The target is an SMI1/KNR4 family protein from Hyphomicrobiales.

Target sequence: MVSVFPSIADQDWAIRTSWPSFRLVERSERAATWRGTLKPFMLGYEVQVSYRLPLVIERIAPLRQQPEVRVISPALKRQPGNSEGSLPHVYVDRAGDPILCLFDHETGEWTPFRLIAETTIPWALDWLGCYEGWRATGQWSGGGRHAEPPAAKEAGR

Starting minibinder: MTFSFLESDSSRRLARESAERPSVERYARDLARSPRPLTLREIKARLKRRFPGVSDRLAGGVSVAVFLAYAANGREVRVRR

Predicted starting complex, target first:
């Protein structure tokens, strides 16, 4: 394994090169937030990608080192009573806002050695495509296993 | 700073998916022009046959694109119920 993973500057360069609509909107030494537009098929979505570069201690908890994607606008719509959940393939932050569940739990393949521009952002675009299909048909075509629905009683209220 | 993306099988698989994406999307557009509208299941099956390494996420999203293209063109749209 290579001992050096991409810096925030390296991530930003890759994002700006591959996704010209994305802008770095907040940065500290070890964290960054980007905003940009993704258009799967029907609508353009403003999304926000947040990432914290891991510290040595945080290497023990790799799930907390994953980039998080939120949809800023238009707001994701829920369908109560839908067989796949009221909004599938999200988990919910402390404020109740959905965070996209971007990869199959089975693989768990995002690590800090990955480029966000080649993983997180294309995955978010694919997710939004599946979301548009789900809105139109009620069925999620993206495959894989569902994440636990954030609306489950165990996930809180 | 230089990235070592080619050191693992996971990195190689992700790079392959990124490189194949334009071809997958191009093939999907061809499926959207099929003389007979395909079902979501048929579309996804053809994508996986043509691109055996395609992720479920990419195949799923692209299948929806074809499906929605049928609806946009006034063609019959079939959803497995």
């Amino acid at each position: 394994m290579v001992s050096v993973f991409p810096s925030i500057a390296d991530q930003d360069w890759a994002i700006r090169t591959s996704w010209p609509s994305f802008r770095l909107v907040e940065r500290s030494e070890r964290a960054a937030t980007w905003r940009g537009t993704l258009k799967p098929f029907m609508l353009g979505y403003e999304v926000q990608v947040s990432y914290r570069l891991p510290l040595v201690i945080e290497r023990i908890a790799p799930l907390r080192q994953q980039p998080e994607v939120r949809v800023i606008s238009p707001a994701l719509k829920r369908q109560p009573g839908n067989s796949e959940g009221s909004l599938p393939h999200v988990y919910v932050d402390r404020a109740g806002d959905p965070i996209l569940c971007l990869f199959d739990h089975e693989t768990g393949e995002w690590t800090p050695f990955r480029l966000i521009a080649e993983t997180t952002i294309p995955w978010a675009l694919d997710w939004l495509g599946c979301y548009e299909g789900w809105r139109a048909t009620g069925q999620w075509s993206g495959g894989g296993r569902h994440a636990e629905p954030p609306a489950a009683k165990e996930a809180g209220r | 700073m230089t990235f070592s993306f080619l050191e693992s099988d996971s990195s190689r698989r992700l790079a392959r998916e990124s490189a194949e994406r334009p071809s997958v999307e191009r093939y999907a557009r061809d499926l959207a022009r099929s003389p007979r509208p395909l079902t979501l299941r048929e579309i996804k099956a053809r994508l996986k046959r043509r691109f055996p390494g395609v992720s479920d996420r990419l195949a799923g999203g692209v299948s929806v694109a074809v499906f929605l293209a049928y609806a946009a063109n006034g063609r019959e749209v079939r959803v497995r119920r």

All structures and outcomes below are a structural model's predictions and have not been verified by measurement.

## Candidate 1

F5D/G61S gave a large predicted gain over the starting design, which had no reliable placement on the target. In helix 3, S61 now rested against target D126, while D5 in helix 1 made no lasting contact. Serine may have filled a small gap, and losing an exposed phenylalanine may have helped, but neither replacement was tested alone. This became the running best.

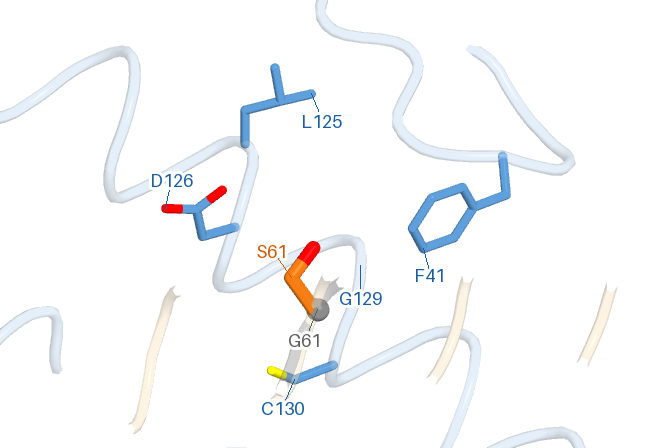
G61S with the old residue in gray, the new in orange, and target F41, L125, D126, G129 and C130 in blue. The close-ups each come from a single predicted structure, whose polar contacts are dashed; a bond that most other predictions lack is treated as absent in the text.

## Candidate 2

S11L/S61A underperformed the running best in silico. In helix 1, S11 had hydrogen-bonded to target R114, whereas leucine only lay against it. A61 kept serine's contact with target D126. Each replacement removed a hydroxyl beside a charged residue, and the lost hydrogen bond was a plausible cost.

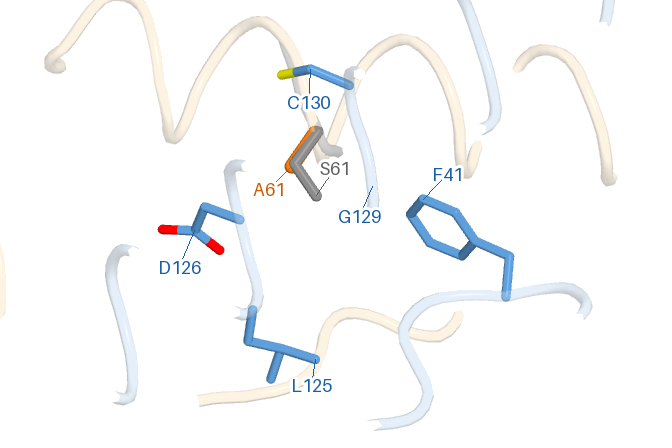
S61A beside target F41, D126 and C130.

## Candidate 3

D56Q/A65I, both in helix 3, was predicted to weaken binding. D56 had sat against target G143, but glutamine only grazed the target's S141 to G143 stretch. I65 met target F41, as alanine had. Binder G60 gained a backbone hydrogen bond to target S141, apparently too little to offset a looser fit at 56 or the branched side chain at 65.

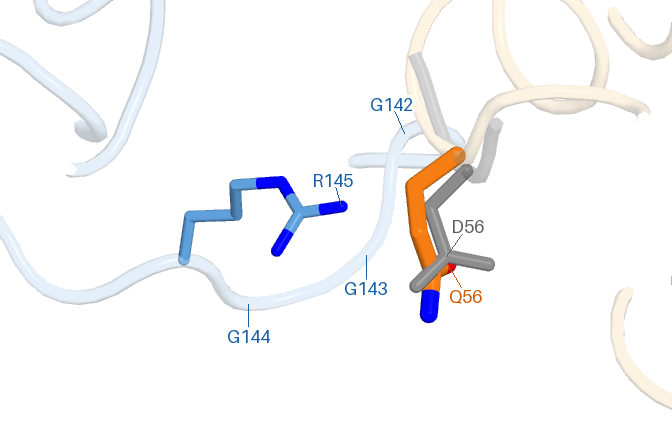
D56Q near target G142, G143, G144 and R145.

## Candidate 4

With S11E/V64M, the design was far less likely to bind, by the model. Previously, S11 had bonded to target R114, and V64 in helix 3 had nestled against target F41 and G133. The variant could not be placed reliably. Glutamate might pair with arginine in principle, but either longer side chain could have disrupted a close fit.

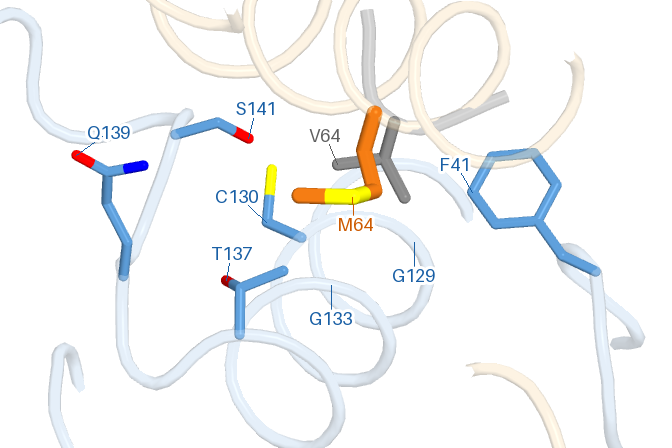
V64M among target F41, C130, G133 and T137.

## Candidate 5

S61H/V64Q brought a large predicted loss. Histidine reached further than serine, hydrogen-bonding to target D126 and the backbone of target P40, and binder L58 also gained contact with D126. Q64 still touched target G133 but lost valine's contact with target F41. Giving up that nonpolar contact may have outweighed the additions, or histidine may have been too bulky.

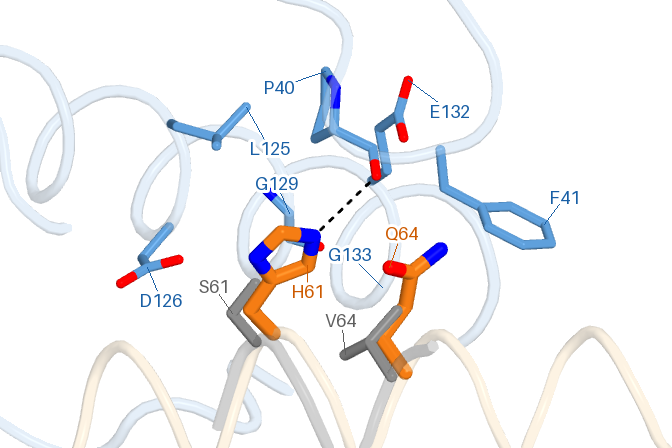
S61H/V64Q with target P40, F41, D126 and G133.

## Candidate 6

Predicted affinity for G60M/F67T, in helix 3, was much lower. G60 had lain lightly beside target C130, S141 and G142, and F67 against target T137. No dependable binding mode remained. Methionine may have crowded a space suited to glycine, while threonine offered less surface than the aromatic ring and generally favors helices less.

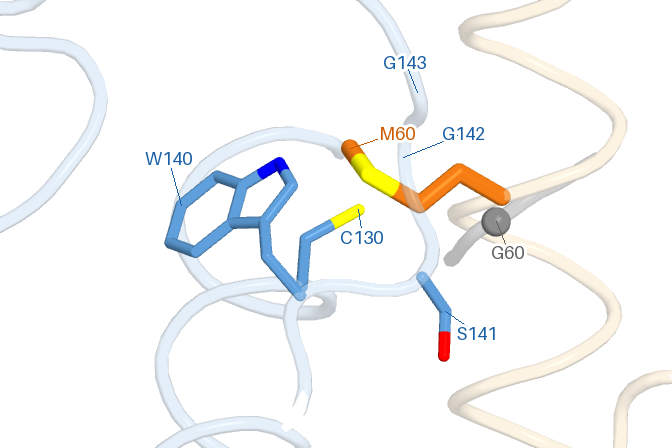
G60M overlaid on the earlier pose, near target C130, S141 and G142.

## Candidate 7

S11I/S61A produced a predicted loss. Like leucine, isoleucine touched target R114 without serine's hydrogen bond, and A61 stayed against target D126. Binder R57 also lost its salt bridge to target E109. The missing polar interactions could explain the result, although S61A, shared with candidate 2, may have contributed both times.

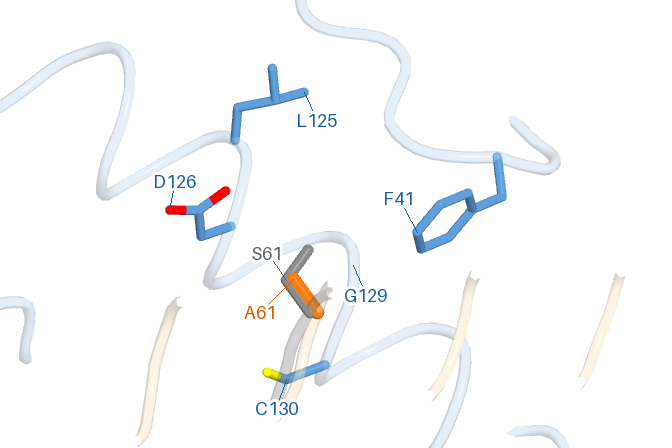
S61A with target L125, D126 and G129.

## Candidate 8

S61G/R80D was predicted to weaken binding greatly. Restoring glycine reduced the packing at target D126 to a glancing touch. In the binder's C-terminal loop, position 80 lost its backbone hydrogen bond to target Q139, and elsewhere binder S10 lost its bond to target R114. This was consistent with a useful role for S61, without isolating it.

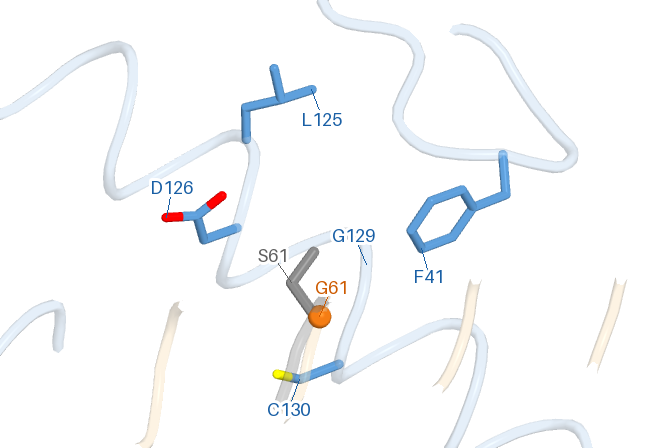
S61G next to target F41, D126 and C130.

## Candidate 9

S11Q/V64L underperformed by a wide margin in silico. The model found no trustworthy arrangement to replace the one holding S11 at target R114 and V64 at target F41 and G133. Leucine is nonpolar like valine, so any harm at 64 probably came from size or shape, but the longer glutamine could also have been responsible.

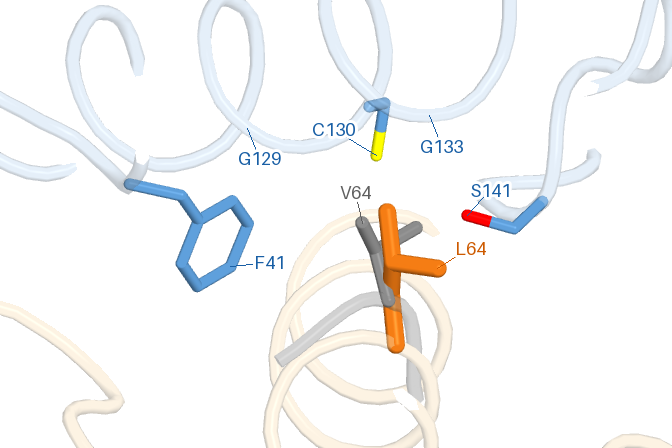
V64L near target F41, G129 and G133.

## Candidate 10

R80Y/R81Y made the design less likely to bind, by the model. The backbone of R80 had bonded to target Q139, which R81 had brushed. Neither tyrosine held a steady contact, suggesting that the rings found nowhere to settle. The bond from binder S10 to target R114 disappeared too.

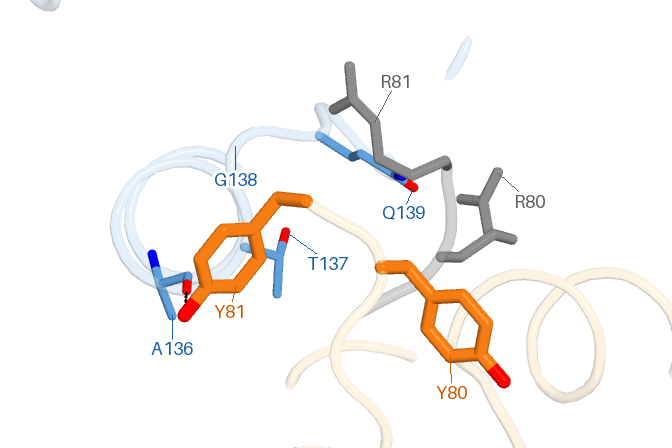
R80Y/R81Y near target T137 and Q139, with the old binder overlaid on the new pose.

## Candidate 11

For D56Y/G60H, the predicted loss was large. D56 and G60 had faced the target loop from S141 to G143, and the variant had no convincing placement. Glycine-rich loops let a partner approach closely, so two added rings may have held helix 3 away.

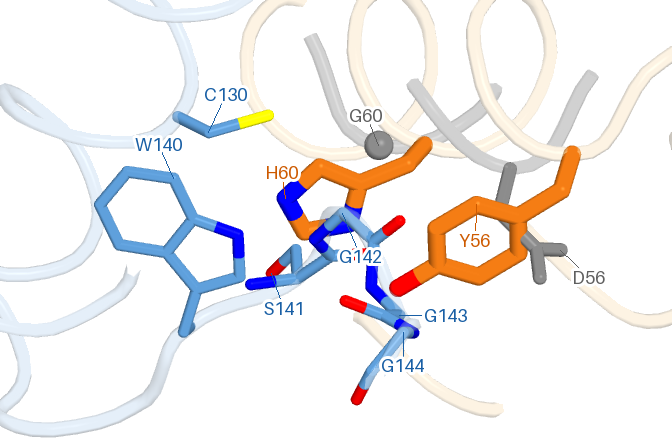
D56Y/G60H overlaid on the earlier pose, beside target C130 and W140 through G144.

## Candidate 12

L14V/R80E far outperformed the running best in silico. In helix 1, V14 retained leucine's contacts with target R114 and W123 and added target E109, perhaps because the shorter side chain seated the helix better. E80 preserved the backbone bond to target Q139. Binder S10 again lost its bond to target R114, so that bond appeared dispensable. The two replacements could not be credited separately, and both were carried into the new running best.

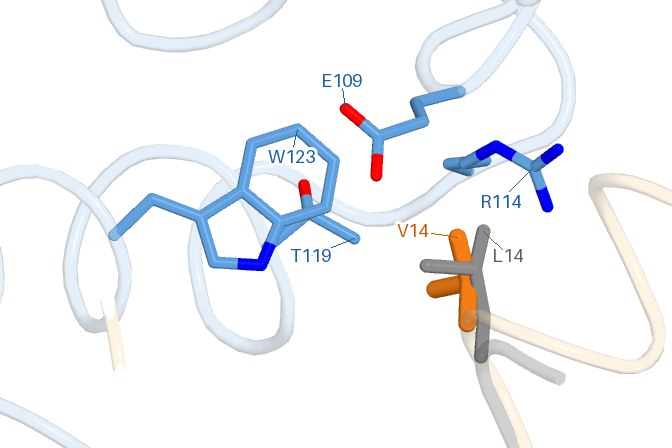
L14V among target E109, R114, T119 and W123.

## Candidate 13

L6Q/L40A left predicted affinity about the same. L6 in helix 1 had skimmed target E106 and T107, and L40 in helix 2 had skimmed target T137 and S141. Neither new residue kept a steady contact, suggesting that these peripheral touches mattered little. The running best was retained.

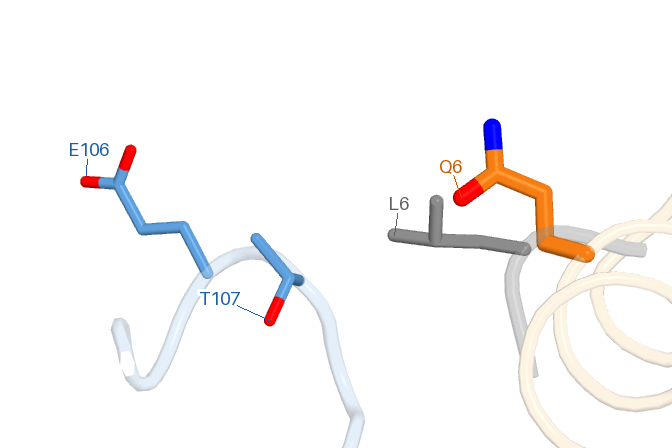
L6Q near target E106 and T107.

## Candidate 14

S10E/E80N roughly matched the running best in silico and was not kept. S10 in helix 1 had hydrogen-bonded to the backbone of target T107, G108 and E109, whereas glutamate put a negative charge near that acidic E109. N80 only grazed target Q139, without the backbone bond. Both changes looked unfavorable, so the contacts did not explain the tie.

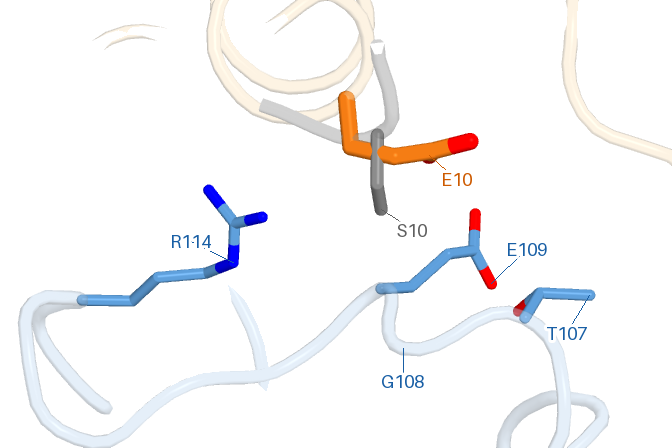
S10E beside target T107, G108, E109 and R114.

## Candidate 15

With S10E/S18V, both in helix 1, predicted affinity was far lower. S10 had bonded to the target backbone and S18 had just reached target E118, but the variant lacked a reliable pose. Because S10E had been tolerated alongside E80N, suspicion fell on S18V or the combination, though the faint contact at 18 offered little explanation.

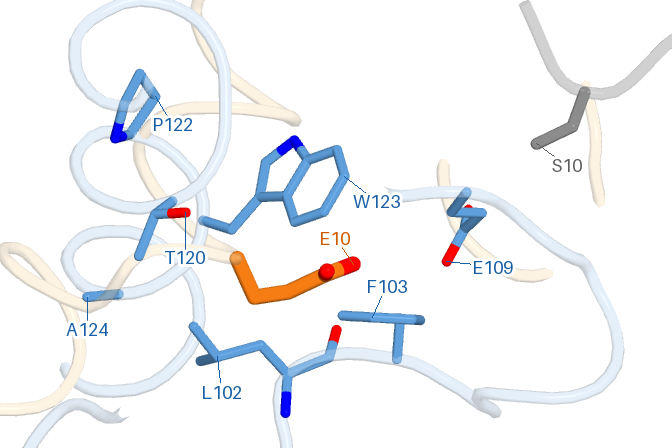
S10E overlaid on the earlier pose, with target L102, F103, E109 and W123.

## Candidate 16

L6D/A65M made no appreciable difference to predicted binding and was not adopted. D6 brushed target T107, much as leucine had, and M65 maintained alanine's contact with target F41. Position 65 thus seemed to have room for a flexible nonpolar side chain, so size alone was unlikely to explain candidate 3.

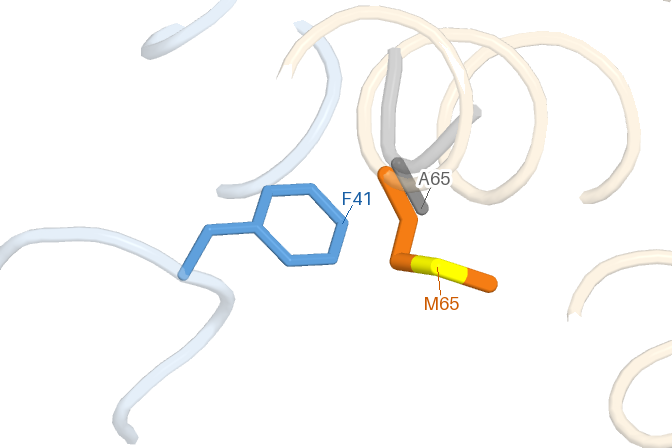
A65M against target F41.

## The final design

The overall best was candidate 12, which carried F5D/L14V/G61S/R80E. It showed a large predicted gain over the start and a confidently modelled interface.

Final sequence: MTFSDLESDSSRRVARESAERPSVERYARDLARSPRPLTLREIKARLKRRFPGVSDRLAGSVSVAVFLAYAANGREVRVER

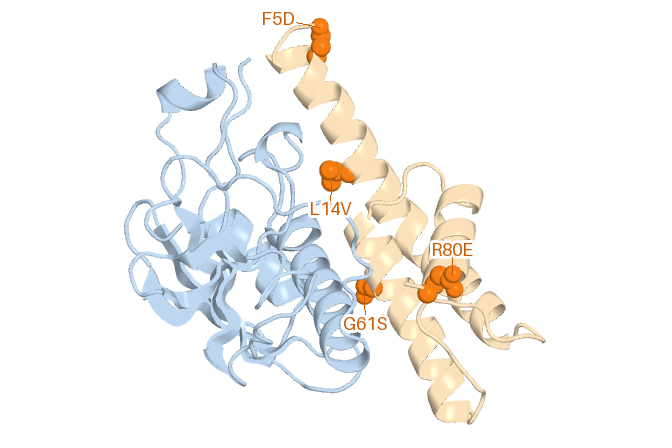
The final complex, with the target in pale blue, the binder in pale orange and the side chains changed from the start as orange spheres.

## What the predictions favored

Binder helix 3 carried much of the modelled interface. Its nonpolar V64, A65 and L68 gathered around target F41, F67 lay on target T137, and L58 and S61 met target D126. Binder R57 formed a salt bridge with target E109, bonded to the backbone of target L102 and rested against target W123.

Helix 1 added hydrogen bonds from S10 to the target backbone and from S11 to target R114, V14 against target W123, and a salt bridge from R21 to target D126. Binder K44 and the backbone of E80 bonded to target S141 and Q139, respectively. Several of these positions, including 21, 44 and 57, were never varied, so their importance was inferred from the structure alone.

Overall, the predictions favored compact binder residues where the surfaces met closely: serine at 11 and 61, valine at 14 and 64, and glycine at 60. Positions 6 and 40 appeared tolerant. Designs with bulkier residues at 56, 60 or 64, without serine at 11 or 61, or with two tyrosines at the C terminus all underperformed in silico. Those would be the changes to avoid, bearing in mind that every replacement was assessed as one of a pair.